The target was a Sua5 family C-terminal domain-containing protein from Clostridium sp. Its binding site was largely helical, with aromatic and aliphatic side chains bordered by charged ones.

Target sequence, possibly a single domain of the protein: QDKQLRPNAPGMKYIHYAPNASLKIIKGDLNKTIEKINEMVQNYIDAEKKVGIIATDETINNYKKGEVVSIGSRKDLNTIAHNLFYVLRTFDEKNVDLILSEAFEEKDMGVAIMNRLKKSAGYDIINLD

Starting minibinder, 63 residues: DVVDEMLELAEESGLDRAFVEKMIEDAEKNGEEKGFTEEEKEEQLRMVKDILQEYVKAKEAEQ

The binder's second helix lay against target H82 and Y86. On its third helix, M47 and I51 met a largely nonpolar target patch that included A81, L84, F85 and A112, while binder D50 and E54 formed salt bridges with target R116 and K119.

All structures and binding outcomes described here were computed, and none was measured in an experiment. Each candidate was made from, and compared with, the best design so far, called the baseline.

## Candidate 1

Swapping K to H at position 34 and Q to Y at position 53 left predicted binding about the same. Binder H34 rested on target Y86 as the lysine had, and position 53 made no lasting target contact in either form. Neither swap was kept.

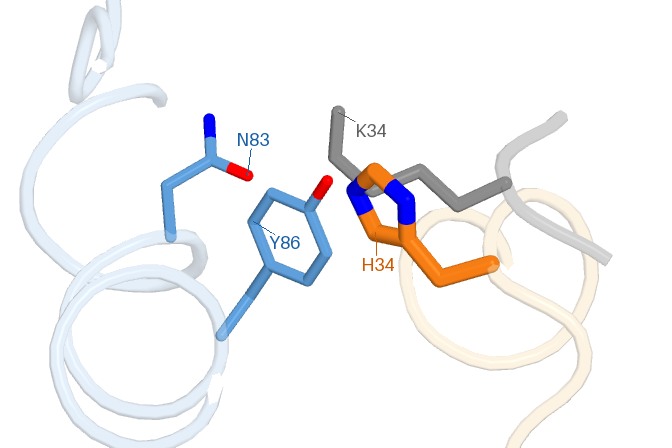
K to H at position 34 beside target N83 and Y86, with the old side chain gray, the new one orange and target residues blue. Throughout, dashed lines are the polar contacts of just the one model drawn; the text follows the consensus of the predictions, so the two can differ.

## Candidate 2

With R to Y at position 46, the design was predicted to bind much as before. The arginine, on the third helix, had no stable partner, and the tyrosine only grazed target M12, apparently burying too little surface to matter. The baseline stood.

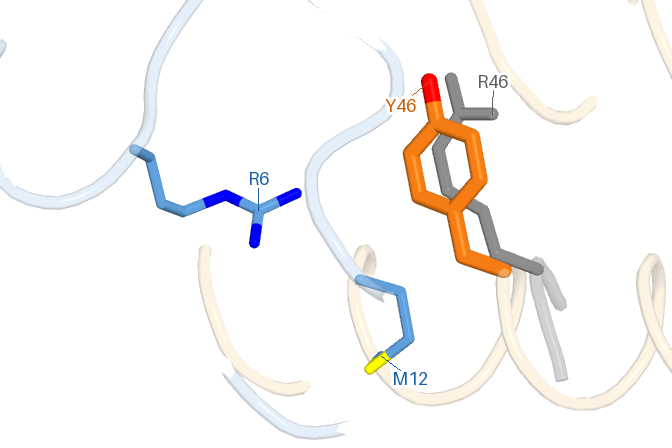
R to Y at position 46, with target R6 and M12.

## Candidate 3

On its own, K to H at position 34 made no appreciable difference to predicted binding and was not kept. Target Y86 seemed to accept a lysine chain or a histidine ring equally, although binder A27 lost contact with target H82.

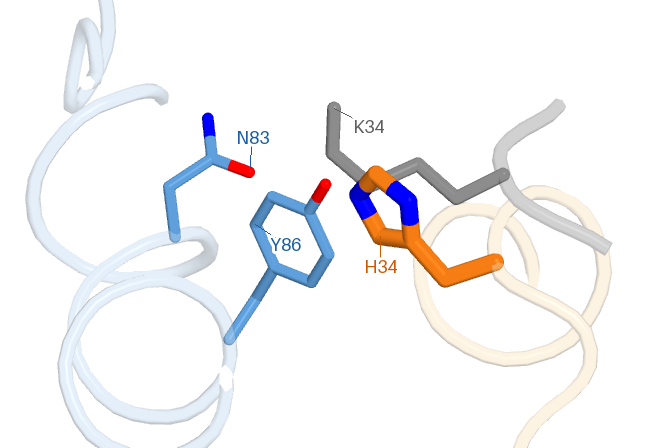
K to H at position 34, with target N83 and Y86.

## Candidate 4

A candidate combining N to V at position 30 with Q to Y at position 53 was predicted to bind better. On the second helix, V30 stayed against target H82 but gave up the asparagine's hydrogen bond to target N83. A small nonpolar group may have suited this spot because it costs less to strip of water. Binder Y53 remained clear of the target and had shown no benefit earlier, which pointed to the valine, though that was never tested alone. Both swaps entered the baseline.

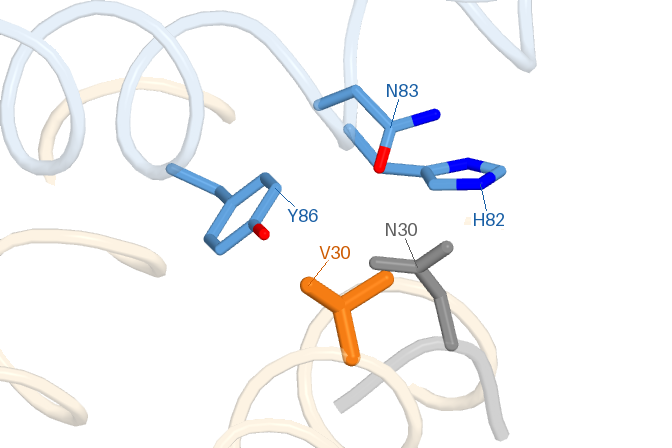
N to V at position 30, with target H82, N83 and Y86.

## Candidate 5

Changing D to E at position 50 and E to A at position 54 gave essentially unchanged predicted binding. Binder E50 preserved the aspartate's hydrogen bond to target H16 and salt bridge to R116. Binder A54 still touched target A112 and N115 but lost the hydrogen bond to N115 and the bridge to K119. Either those links contributed little or the swaps offset each other. Neither was retained.

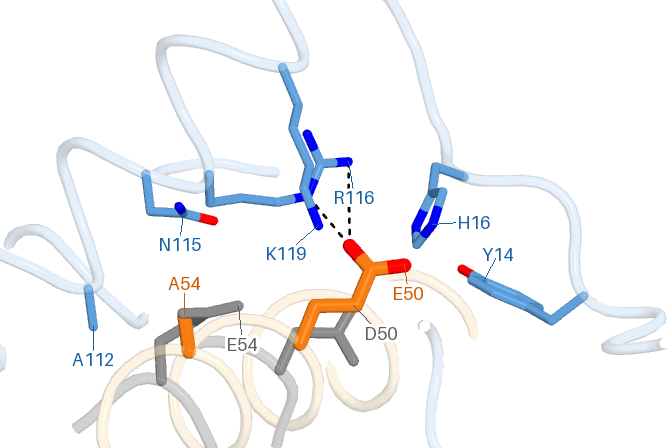
D to E at position 50 and E to A at position 54, with target H16, N115, R116 and K119.

## Candidate 6

With M to N at position 23 and I to F at position 51, the design was predicted to bind worse. Binder N23 hydrogen-bonded to target H82, where methionine had only brushed target A81 and M109. Binder F51 reached target N78, M109 and I113 but left R116, and binder D50 lost its hydrogen bond to target H16. The ring may have displaced its neighbours, but the two swaps could not be separated, and both were dropped.

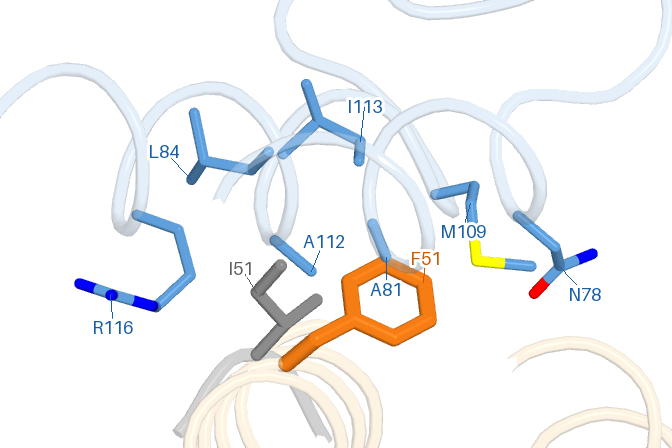
I to F at position 51, with target N78, A81, M109, A112, I113 and R116.

## Candidate 7

Swapping V to N at position 48 and I to V at position 51 made predicted binding far worse. Binder V48 had sat against target H82, which asparagine scarcely reached, and the shortened V51 lost target A81. Together, the swaps probably loosened the third helix's nonpolar packing. The baseline stayed.

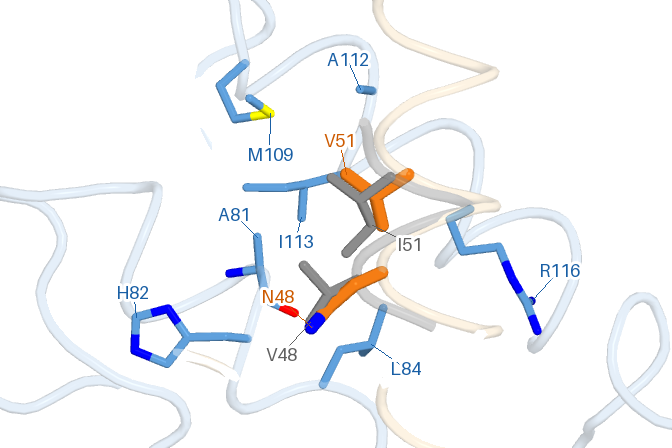
V to N at position 48 and I to V at position 51, with target A81, H82, A112 and R116.

## Candidate 8

The single swap of Q to S at position 44 was predicted to improve binding. Serine kept contact with target F85 while losing glutamine's hydrogen bond to the backbone of target H82. Binder M47 now reached target L88 and binder M23 met target N78, though binder V30 eased away from target H82. A small, uncharged side chain may have let the third helix settle more closely. S44 was carried forward.

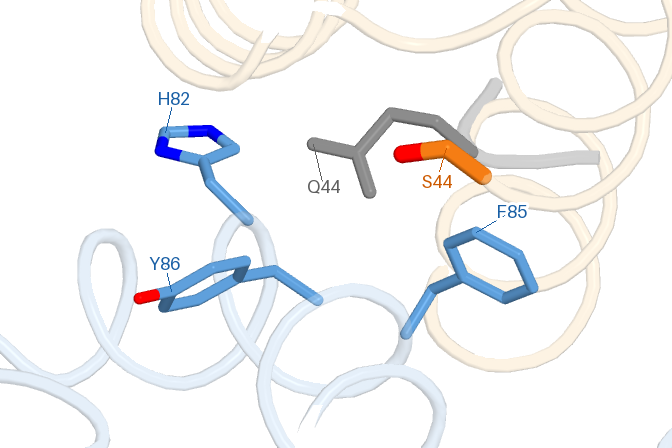
Q to S at position 44, with target H82, F85 and Y86.

## Candidate 9

Pairing R to M at position 46 with I to L at position 51 gave a design predicted to bind worse. In this baseline, binder R46 lay against target Y14, whereas methionine merely skimmed target I15. Leucine kept the isoleucine's partners and added target L84, but binder D50 lost its hydrogen bond to target H16, and binder M47 left target L88. Those losses may have outweighed the gain, and both swaps were discarded.

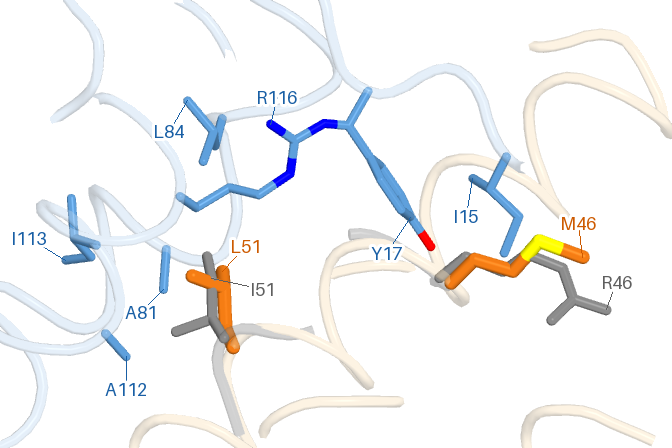
R to M at position 46 and I to L at position 51, with target I15, A81, L84 and R116.

## Candidate 10

After V to F at position 30 and E to K at position 39, predicted binding was worse. The phenylalanine pressed on target H82, N83 and Y86, which valine had touched only lightly, but binder M23 and M47 lost target N78 and L88, respectively. Its bulk may have propped the surfaces apart. Position 39 had no regular target contact, though its charge reversal could also have mattered. Neither swap was kept.

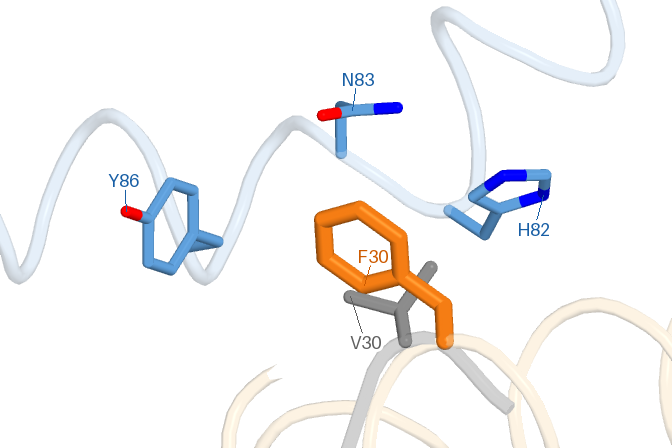
V to F at position 30, with target H82, N83 and Y86.

## Candidate 11

The design with F to R at position 19 and D to Q at position 26 was predicted to bind worse. Binder F19 had leaned on target M109, a contact that arginine nearly lost, while position 26 stayed against target H82. A charged group was plausibly a poor partner for nonpolar methionine, although neither swap was isolated. The baseline held.

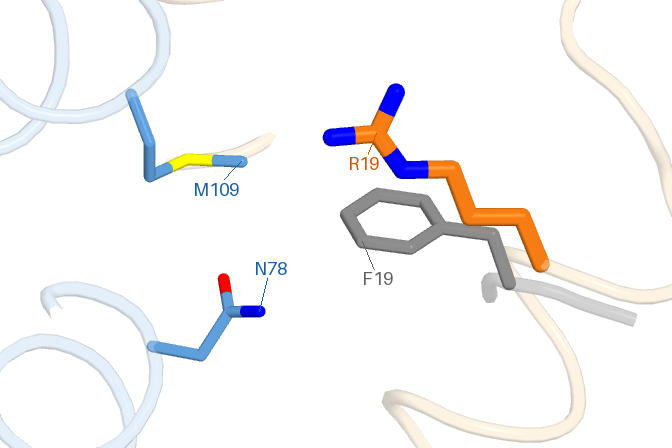
F to R at position 19, with target N78 and M109.

## Candidate 12

With S to D at position 44 and I to S at position 51, the candidate was predicted to bind far worse and was set aside. No reliable bound arrangement emerged, so new contacts could not be read. Placing a charge beside target F85 and removing the nonpolar cover of target A81, A112 and I113 were both possible causes.

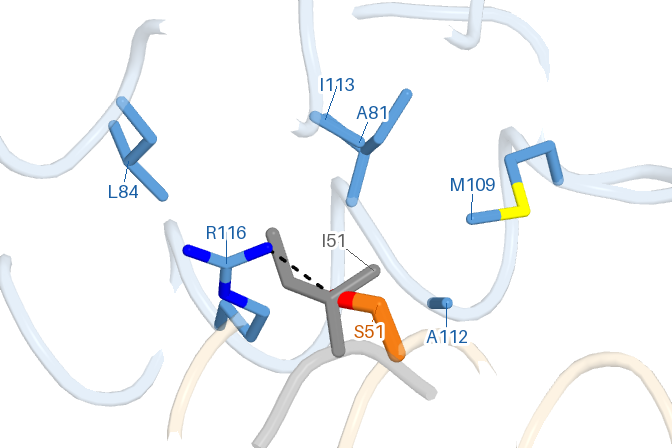
I to S at position 51, with target A81, A112, I113 and R116.

## Candidate 13

Swapping R to A at position 46 and D to L at position 50 worsened predicted binding. Alanine lost the arginine's contact with target Y14. Leucine still lay along target R116 but could form neither the salt bridge to it nor the hydrogen bond to target H16. Either swap could have been responsible, and neither was retained.

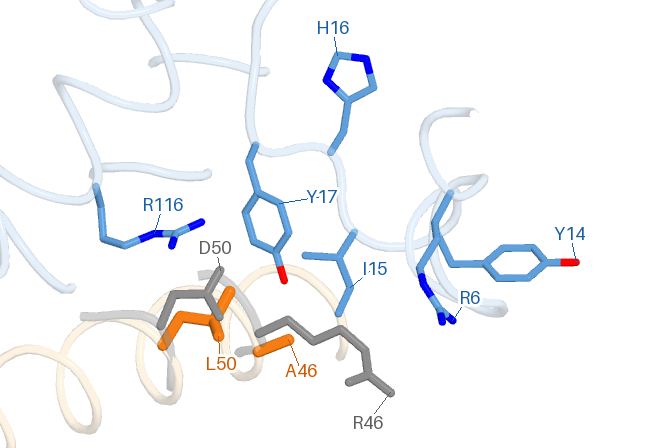
R to A at position 46 and D to L at position 50, with target Y14, H16 and R116.

## Candidate 14

A design differing only by V to I at position 48 was predicted to bind worse. Isoleucine touched target H82 as valine had, but binder M47 lost target L88. Even one extra carbon may have crowded this spot, and valine stayed.

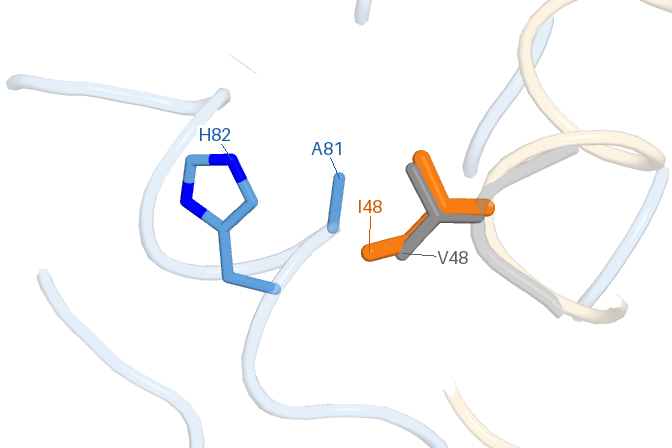
V to I at position 48, with target A81 and H82.

## Candidate 15

With V to P at position 48, predicted binding was far worse. Proline lost target H82 and only grazed A81, while binder M47 and D50 lost their links to target L88 and H16. Lacking a backbone amide hydrogen, proline probably distorted the third helix. It was not kept.

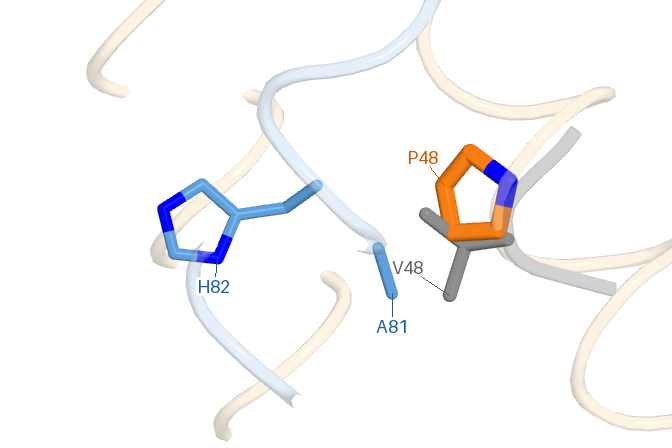
V to P at position 48, with target A81 and H82.

## Candidate 16

Combining F to T at position 19 with V to L at position 30 produced a design predicted to bind worse. Threonine fell short of target M109, while leucine engaged target H82, N83 and Y86 more fully than valine had. Binder M47 and A58 lost target L88 and V111. The missing ring, the added bulk or both may have been at fault, and the baseline remained.

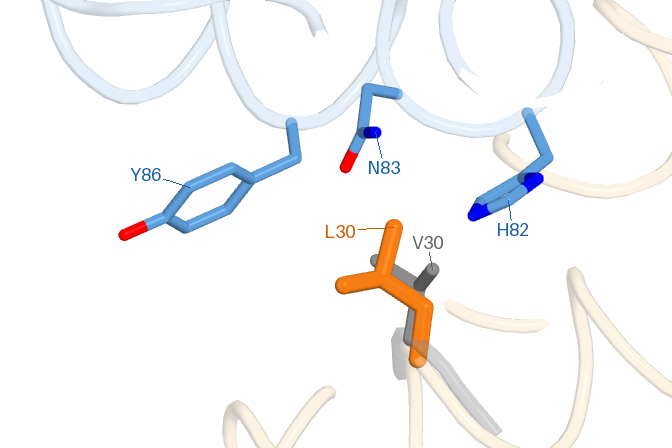
V to L at position 30, with target H82, N83 and Y86.

## Candidate 17

The swap of E to R at position 40 was predicted to make binding far worse. Glutamate had formed a salt bridge with target R89 while lying near the like-charged target E93. Arginine reversed this, pairing with E93 but facing the positive charge of R89. Binder F36, M47 and D50 also lost links to target R89, L88 and H16, respectively. R89 thus appeared to be the more important charge to complement, and the glutamate stayed.

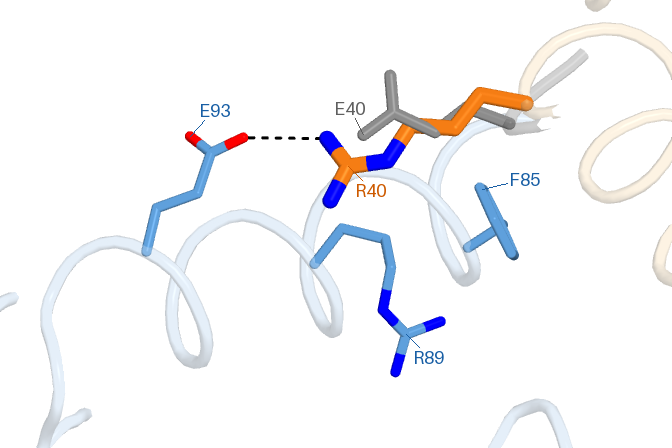
E to R at position 40, with target F85, R89 and E93.

## Candidate 18

With F to W at position 19 and M to F at position 23, the design was predicted to bind better. Tryptophan maintained the contact with target M109. Whereas methionine had rested only on target N78, binder F23 also met target A81, H82 and M109, with a backbone hydrogen bond to H82. Binder A27 and V30 closed onto that histidine too. The larger aromatic side chains probably filled space along the second helix, though their separate contributions were unknown. Both were kept.

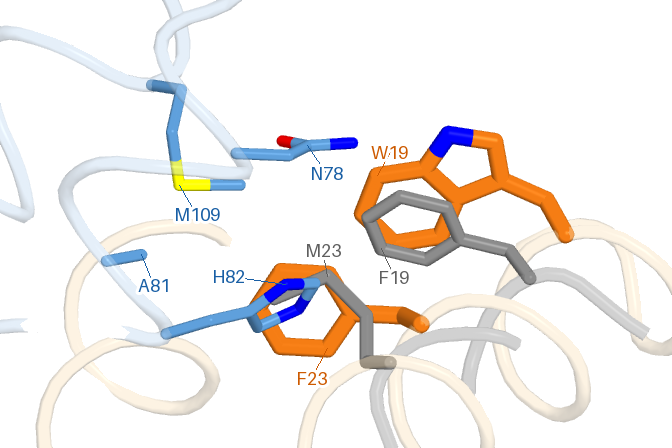
F to W at position 19 and M to F at position 23, with target N78, A81, H82 and M109.

## The resulting design

Candidate 18 was the best overall and was predicted to bind far better than the starting design. It carried W19, F23, V30, S44 and Y53.

Final sequence: DVVDEMLELAEESGLDRAWVEKFIEDAEKVGEEKGFTEEEKEESLRMVKDILYEYVKAKEAEQ

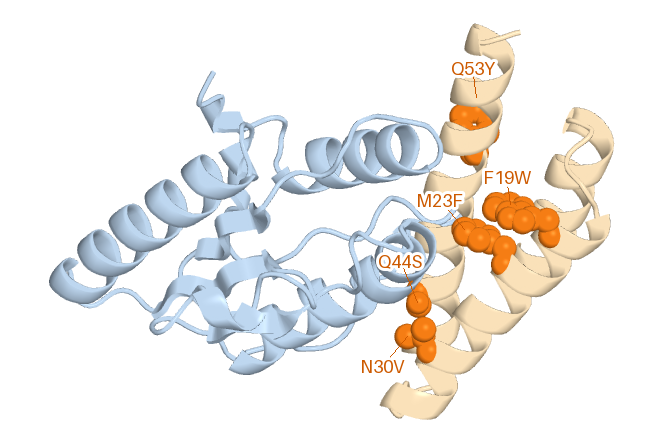
The whole final complex, with the target pale blue, the binder pale orange and side chains that differ from the start as orange spheres.

The predictions favored a closely fitted nonpolar centre. On the binder's third helix, this meant M47 against target L84, F85 and L88, isoleucine at 51 against target A81 and A112, valine at 48 and a small, neutral serine at 44. On the second helix, it meant aromatic side chains at 19 and 23 near target M109, and a compact valine at 30 beside target H82. The preferences at 19, 23, 30 and 51 rested on paired swaps.

Around that centre, the predictions favored acidic side chains at binder positions 40 and 50, facing target R89 and R116, while positions 34, 53 and 54 tolerated the changes tried. They argued against a positive charge at 40 and against proline or extra bulk at 48. Less certainly, they also disfavored polar replacements at 19, larger side chains at 30 and any of the tested substitutes for isoleucine at 51.